# Reading the interface of a minibinder for a phage head completion nuclease

The target was a head completion nuclease from an unclassified Caudoviricetes virus, possibly just one domain of the protein. Nothing here rests on binding measurements; every structure and outcome is a prediction.

Target sequence: MSEQNKNVAKGHNIKNLKPRKGGHFKQGYFDASDKYVGARPVIYRSGLELKVFNLFERSPGIKHWSSEPDFIVIKYMYGGKLRQYNVDVYAEYHNGVKEIIEIKPYAQTQQPEAHRYFGKEARYAKDVETYQRNIAKWEAAWKYANENNMRFKIITDMALKQFNI

Starting minibinder, 86 residues: QSKKEYKKLISLLKSGNLALFFALFGEFEFSEKEKVEFLKILFEAFVKRNKNNPEFQQFINNYFFKTDEELKKIFEKLIKKYKKSQ

Here is the predicted structure of the unmutated complex.
Amino acid sequence: MSEQNKNVAKGHNIKNLKPRKGGHFKQGYFDASDKYVGARPVIYRSGLELKVFNLFERSPGIKHWSSEPDFIVIKYMYGGKLRQYNVDVYAEYHNGVKEIIEIKPYAQTQQPEAHRYFGKEARYAKDVETYQRNIAKWEAAWKYANENNMRFKIITDMALKQFNI
Amino acid sequence: QSKKEYKKLISLLKSGNLALFFALFGEFEFSEKEKVEFLKILFEAFVKRNKNNPEFQQFINNYFFKTDEELKKIFEKLIKKYKKSQ
Repeated sequence: MSEQNKNVAKGHNIKNLKPRKGGHFKQGYFDASDKYVGARPVIYRSGLELKVFNLFERSPGIKHWSSEPDFIVIKYMYGGKLRQYNVDVYAEYHNGVKEIIEIKPYAQTQQPEAHRYFGKEARYAKDVETYQRNIAKWEAAWKYANENNMRFKIITDMALKQFNI
Repeated sequence: QSKKEYKKLISLLKSGNLALFFALFGEFEFSEKEKVEFLKILFEAFVKRNKNNPEFQQFINNYFFKTDEELKKIFEKLIKKYKKSQ
């Protein structure tokens, strides 16, 4: 049943991940239960993602979930270019709710404040650009969800602290 | 507990950043009183401006009423009251 997943240790670093050069965080295979539907092997791409996957596995309200669902394709305009956004997770609840989910540190959902960047104007400009692009992505995700009778949700480290994760 | 987050979500609603509001709304737990306040602000923004916008009805049902029948009844009373005042 899960023999293809035997190489996955609970969040352990896995050498056979698709090549990710520089800047990537902890990655590995995730040993998902029958709740999971979608492509395997299941791969977490950050410690935050691993925590969310574990949360979903333990949550009785979750009926099914998918990581990097290829059946969700969202397009958005930014900087005059049409871009594609792939959500991190898709979830179905027993109560009939369906969600597309972005996993993001809480700080990155907050607008950069110029006074906190005194002497770091280039860093401020970069963070503003990143925030603006995220807002465009998230508006497109929300619109997509509305058109498909789904919710759009961002799960952050703040919510996970509430559950001692 | 979530008083700081409640105020931030109110600010997102008032500034019209609805995508981020809804994205973060489900992350935190809010009391029925707080949810009613969110609905009042959304009602003011959409009904007064958008002539029974079908998109409003769809996302409000999806985010609130699908899972909370009592909240739906409260909101229906708000709409009825608004229509009488026209």

The binder sat mainly on its second and fourth helices. Helix 2 lay against the target's helical residues Trp138, Glu139 and Trp142, then crossed a strand, where binder Ala23 made a backbone-to-backbone hydrogen bond with target Ile154. Helix 4 also met target Trp142 and reached Arg151 and Phe152 on that strand.

Each trial applied one or more swaps to the best design so far, called the reference. Swapped residues always belong to the binder.

## Trial 1: Gln1Phe

Gln1, at the binder's N-terminus, only grazed target Gln162. Replacing it with phenylalanine was predicted to be strongly deleterious. The variant could not be placed on the target with confidence, and so slight an original contact does not explain why.

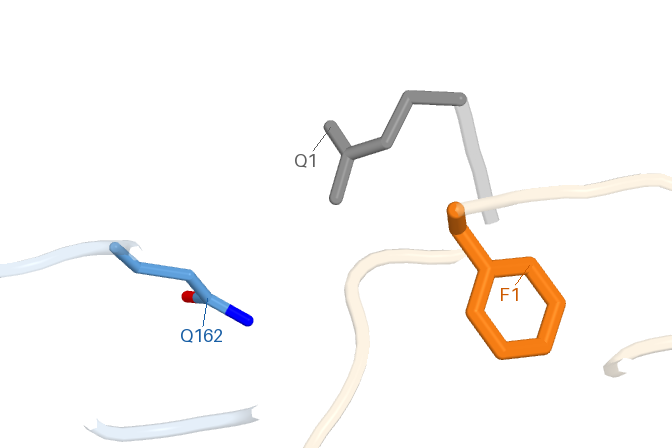
Gln1Phe near target Gln162, with the old side chain gray, the new one orange and target residues blue, as in the other close-ups. Each close-up shows one of several predicted models, with close polar atoms joined by dashes; only those that persist from model to model count as bonds in the text.

## Trial 2: Lys66Leu

Lys66, in the loop after helix 4, hydrogen-bonded to the backbone of target Gly96. With leucine there, predicted binding was far weaker, and no reliable pose emerged. Leucine's side chain cannot donate a hydrogen bond, which may have cost the loop a tether.

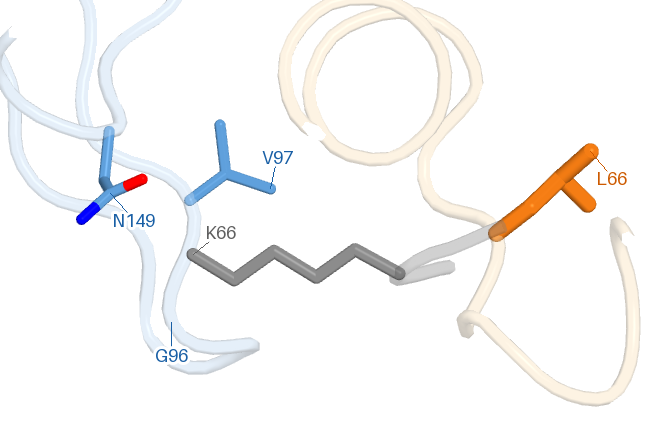
Lys66Leu overlaid on the reference pose, near target Gly96, Val97 and Asn149.

## Trial 3: Gln1Val + Ala19Lys + Leu20Val

Besides the terminal Gln1, this trial changed two helix 2 residues: Ala19, which rested against target Glu139 and Trp142, and Leu20, against Trp138. The variant was expected to be a much weaker binder and had no dependable pose. Lysine may have crowded alanine's space, or valine may have fallen short of Trp138, but the effects cannot be separated.

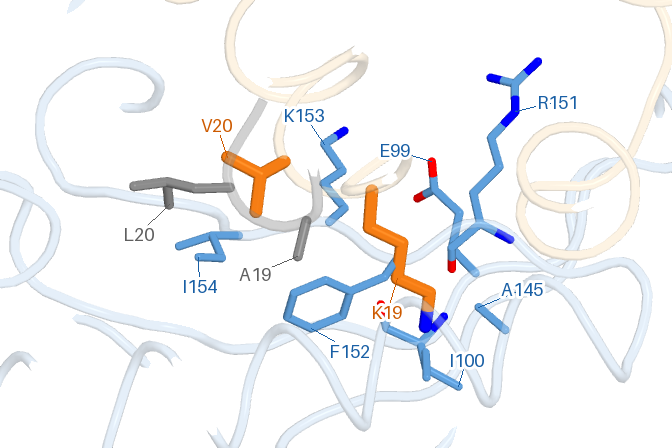
Ala19Lys and Leu20Val overlaid on the reference pose, with target Ala145, Phe152 and Ile154.

## Trial 4: Phe59Met

Phe59, on helix 4, lay against target Trp142. Methionine in its place was predicted to be strongly beneficial, and this design became the reference.

Met59 kept the Trp142 contact, while binder Leu24 lost its packing on target Ile154. These contacts do not account for the gain. One possibility is that a flexible hydrophobic chain settled against the tryptophan more easily than a rigid ring.

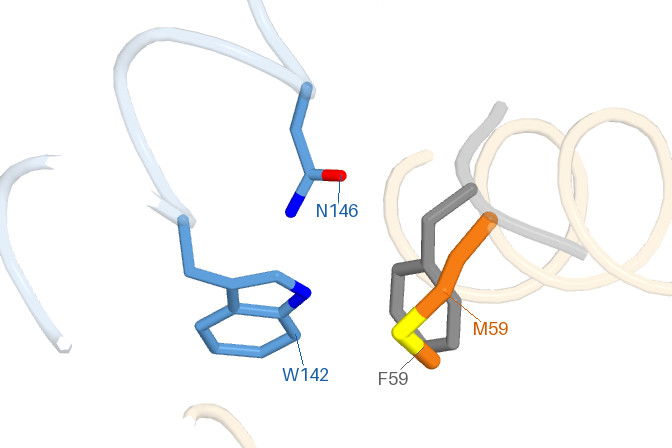
Phe59Met beside target Trp142 and Asn146.

## Trial 5: Leu20Arg + Ala23Gly + Phe75Tyr

Leu20 touched target Trp138, and Ala23 packed against Phe152 and Ile154 alongside its backbone bond. Phe75, on helix 5, had no consistent target contact. Predicted binding became far weaker, with no trustworthy placement. Putting a charged arginine into a hydrophobic contact is a plausible cause, though it was not tested alone.

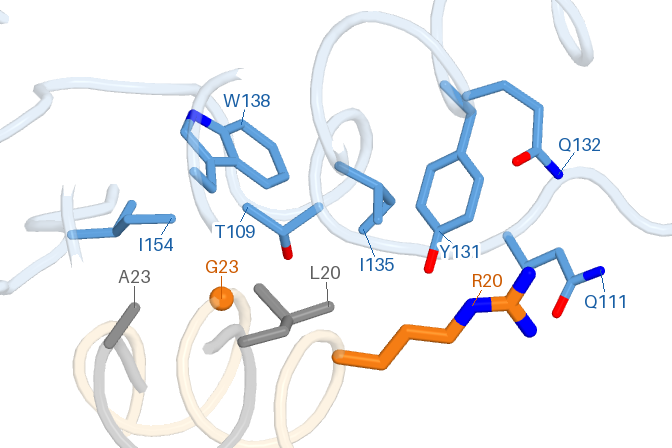
Leu20Arg and Ala23Gly overlaid on the reference pose, with target Ile135, Trp138 and Ile154.

## Trial 6: Lys8Leu + Ala19Thr + Glu27Ile

Lys8, on helix 1, hydrogen-bonded to target Gln110, and Ala19 sat against Glu139 and Trp142. Glu27, on helix 2, both packed against and hydrogen-bonded to Thr156 and Ala159. The combination was predicted to be highly deleterious, leaving the pose uncertain. It removed polar side chains and introduced β-branched residues, which fit helices poorly; either could have mattered.

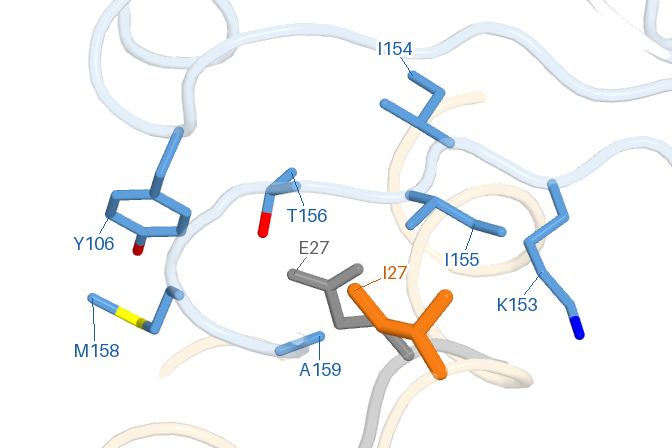
Glu27Ile among target Lys153, Ile155, Thr156 and Ala159.

## Trial 7: Glu5Ala + Leu24Val + Glu55Arg

Glu5, on helix 1, brushed target Met158, while Leu24, on helix 2, lightly touched Thr109, Gln110, Ile154 and Thr156. Glu55, on helix 4, made no lasting contact. A much weaker binder was expected, and no convincing pose was found. Such faint contacts explain little, although losing two acidic groups and gaining an arginine made the binder appreciably more positive.

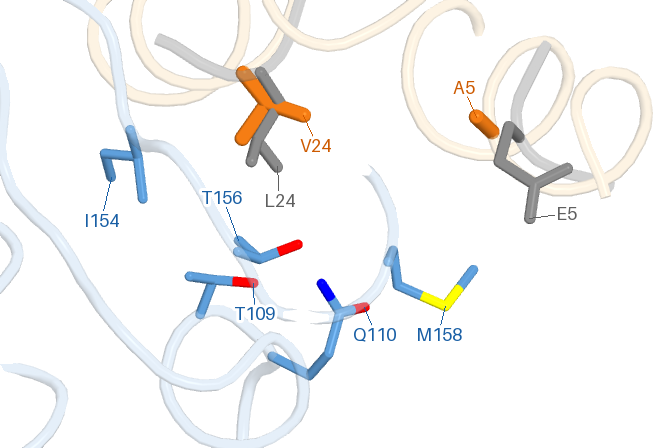
Leu24Val and Glu5Ala overlaid on the reference pose, with target Thr109, Ile154 and Met158.

## Trial 8: Tyr63Trp

Tyr63, on helix 4, lay against target Arg151 and hydrogen-bonded to the backbone of Phe152. Tryptophan made predicted binding far weaker.

Trp63 packed against both residues, and binder Ala23 and Leu24 gained packing on target Lys153 and Ile154, respectively. However, the Phe152 hydrogen bond disappeared, as did one from binder Asn62 to the target's Met150 backbone. Extra packing apparently could not replace a well-placed tyrosine hydroxyl.

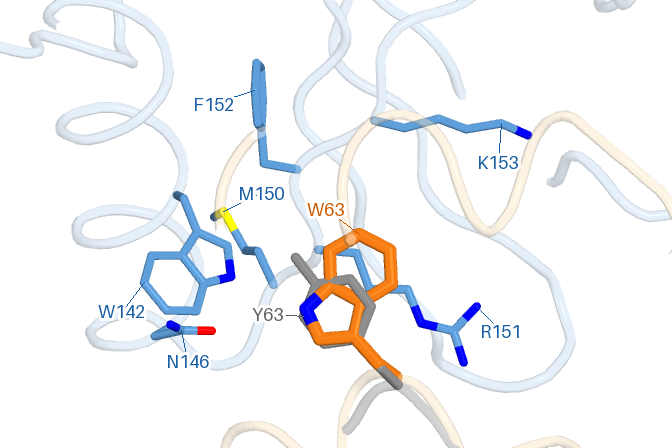
Tyr63Trp with target Trp142, Met150, Arg151 and Phe152.

## Trial 9: Glu55Met

Glu55 had no persistent partner on the target. Its swap to methionine was predicted to be neutral, so it was not carried forward. Met55 reached target Asn146, and binder Leu24 regained packing on Ile154. A hydrophobic touch on a polar residue at the rim probably offered little.

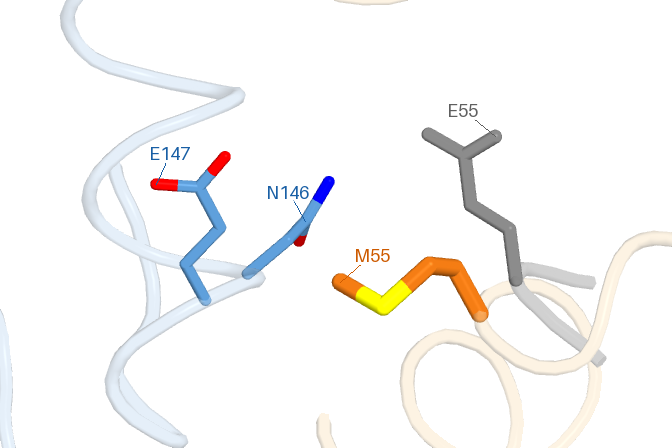
Glu55Met beside target Asn146 and Glu147.

## Trial 10: Ala23Gly + Glu27Ser + Tyr63Asn

Ala23 sat on target Phe152 and Ile154, Glu27 bonded to Thr156 and Ala159, and Tyr63 engaged Arg151 and Phe152. Shrinking all three was predicted to be severely deleterious, and the binder's position became unresolved. Asparagine was probably too short to reproduce tyrosine's hydrogen bond, though the other swaps may have contributed.

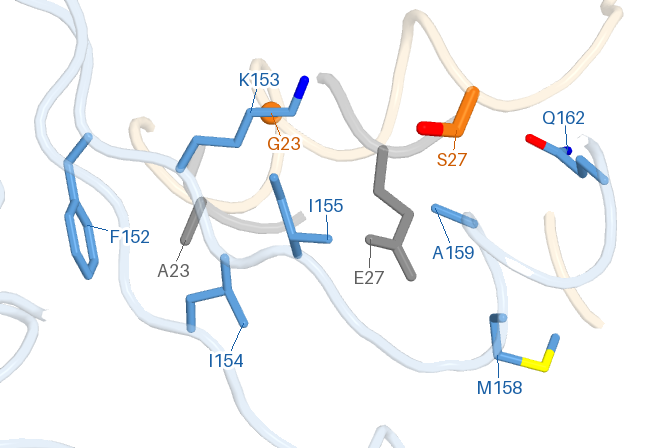
Glu27Ser and Ala23Gly overlaid on the reference pose, along target Phe152 to Ile155.

## Trial 11: Gly26Ser + Glu27Asp + Tyr63Glu

Gly26, on helix 2, skimmed target Lys153, while Glu27 and Tyr63 held their contacts near opposite ends of the strand. This variant was expected to be a far weaker binder and lacked a credible pose. Aspartate kept the charge at 27 with less reach, and glutamate at 63 offered neither ring nor hydroxyl. Either might have been responsible.

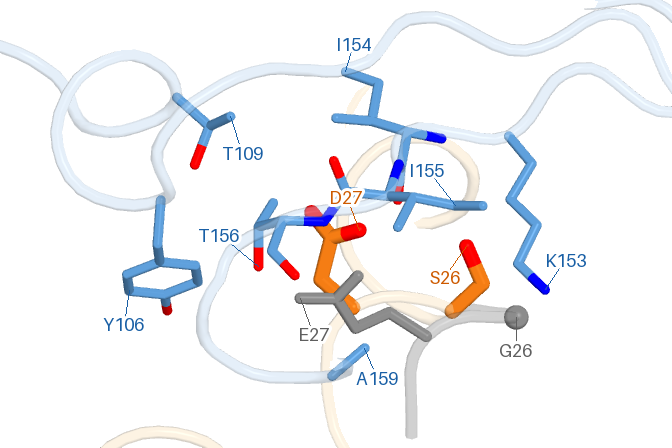
Glu27Asp and Gly26Ser overlaid on the reference pose, with target Lys153, Thr156 and Ala159.

## Trial 12: Glu27Thr + Tyr63Leu + Lys66His

Glu27 and Tyr63 both hydrogen-bonded to the target backbone, whereas Lys66 now only grazed Gly96 and Val97. Predicted binding was much weaker, and the complex could not be modelled reliably. Leucine could not supply Tyr63's bond to Phe152, a likely contributor that this trial did not isolate.

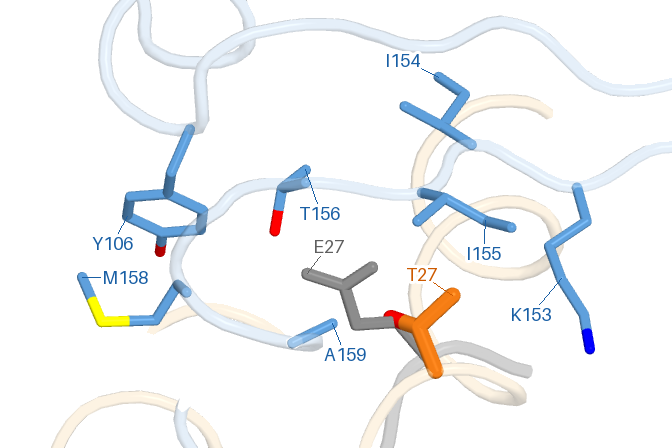
Glu27Thr with target Ile155, Thr156, Met158 and Ala159.

## Trial 13: Ala23Gly + Gly26Ala + Glu27Ala

All three positions lay on helix 2: Ala23 against target Phe152 and Ile154, Gly26 just touching Lys153, and Glu27 bonded to Thr156 and Ala159. Together the swaps were predicted to be beneficial, and the design, still carrying Met59, became the reference.

Gly23 kept the backbone bond to Ile154, and Ala26 packed on Lys153. Ala27 gave up glutamate's bonds but rested on Lys153 and Ile155, with a backbone hydrogen bond to Gln162. Binder Glu5, Leu24 and Phe28 gained packing on target Tyr106, Ile154 and Ala159, respectively, while binder Asn62 lost bonds to Met150 and Arg151.

Small side chains may have let the helix nestle against the strand, though no single swap can be credited. Gly23 also appeared in trials 5 and 10, so its effect may depend on the accompanying swaps.

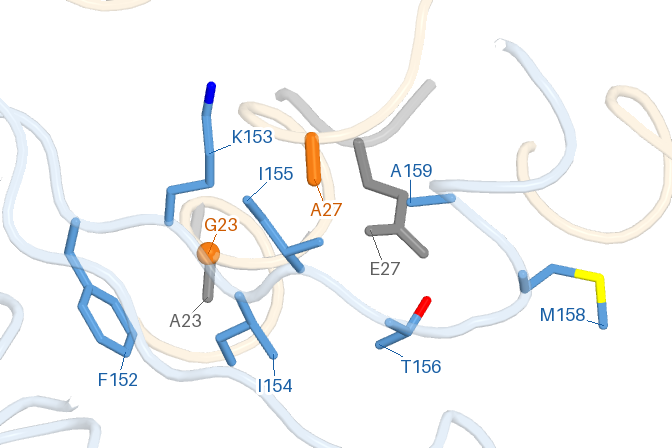
Glu27Ala and Ala23Gly along target Phe152 to Thr156.

## Trial 14: Leu20Gln + Phe22His + Glu55Met

On helix 2, Leu20 and Phe22 leaned on target Trp138 and Trp142, respectively; Glu55 brushed Asn146 and Glu147. The variant was expected to be a much weaker binder, with no well-defined pose. Since Glu55Met had been neutral in the previous reference, suspicion falls on the more polar side chains facing the tryptophans.

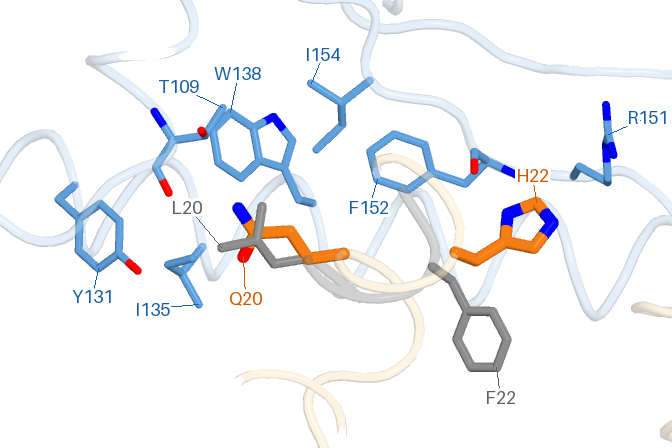
Leu20Gln and Phe22His overlaid on the reference pose, with target Ile135, Trp138 and Phe152.

## Trial 15: Asn61Lys

Asn61, on helix 4, had no regular contact with the target. Lysine there was predicted to be strongly deleterious.

Lys61 found no steady partner either, but the pose shifted. Binder Glu5, Lys8 and Ala27 lost their hydrogen bonds to target Tyr106, Gln110 and Gln162, respectively. The effect seems indirect, and local contacts do not explain it.

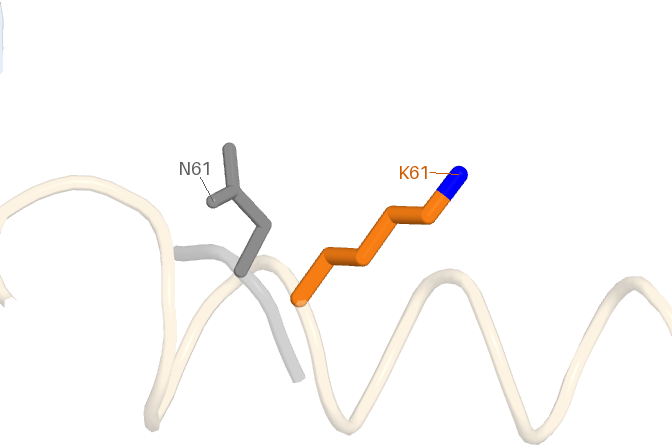
Asn61Lys, with no target residue close enough to draw.

## Trial 16: Leu18Gln + Ala19Val + Tyr63Gln

Leu18, on helix 2, packed against target Trp142, as did Ala19, which also touched Glu139. Tyr63 still engaged Arg151 and Phe152. Predicted binding fell sharply, and no pose could be trusted. Disturbing the tryptophan's packing and removing the tyrosine were both plausible causes.

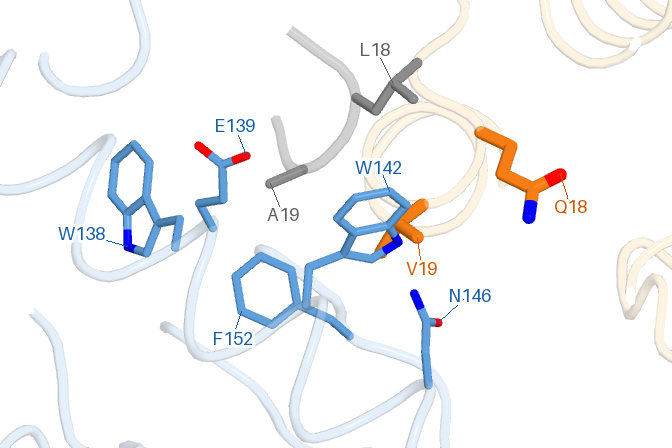
Ala19Val and Leu18Gln overlaid on the reference pose, with target Trp138, Glu139 and Trp142.

## Trial 17: Glu29Leu

Glu29, in the loop after helix 2, hydrogen-bonded through its backbone to target Gln162. Leucine was predicted to be highly deleterious, leaving the binder without a secure placement. Any side chain could in principle keep a backbone bond, so the lost charge or a changed loop conformation may have mattered instead.

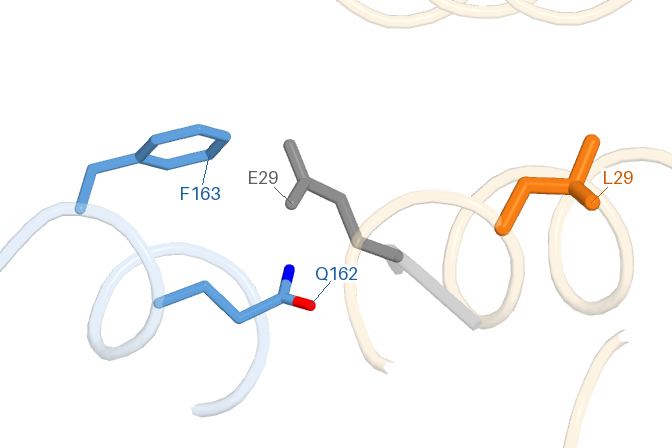
Glu29Leu overlaid on the reference pose, beside target Gln162 and Phe163.

## The resulting design

The best design came from trial 13 and carried Ala23Gly + Gly26Ala + Glu27Ala + Phe59Met. Its interface was modelled with confidence, and it was expected to be a far stronger binder than the start.

Final sequence: QSKKEYKKLISLLKSGNLALFFGLFAAFEFSEKEKVEFLKILFEAFVKRNKNNPEFQQMINNYFFKTDEELKKIFEKLIKKYKKSQ

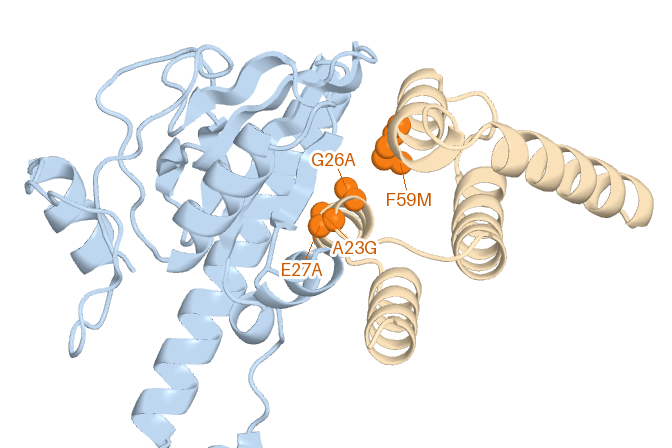
The final complex, with the target pale blue, the binder pale orange and side chains that differ from the start as orange spheres.

## What this target wants from a binder

The predictions favor hydrophobic cover for target Trp138 and Trp142, supplied by binder Leu18, Ala19, Leu20, Phe22 and Met59. Methionine over phenylalanine at 59 was the only gain traced to a single swap.

Along the target's strand, they favor small residues at binder positions 23, 26 and 27, taken as a set, with the backbone bond to Ile154 preserved. They also favor tyrosine at 63, bonded to the target's Phe152 backbone. At the edges, binder Glu5, Lys8 and Glu29 supplied hydrogen bonds to target Tyr106, Gln110 and Gln162.

The predictions argue against replacing Tyr63 and, on evidence from combined swaps only, against enlarging Ala19 or making positions 18, 20 and 22 polar. Peripheral positions also call for care: Gln1Phe, Glu29Leu, Asn61Lys and Lys66Leu each greatly weakened predicted binding on their own.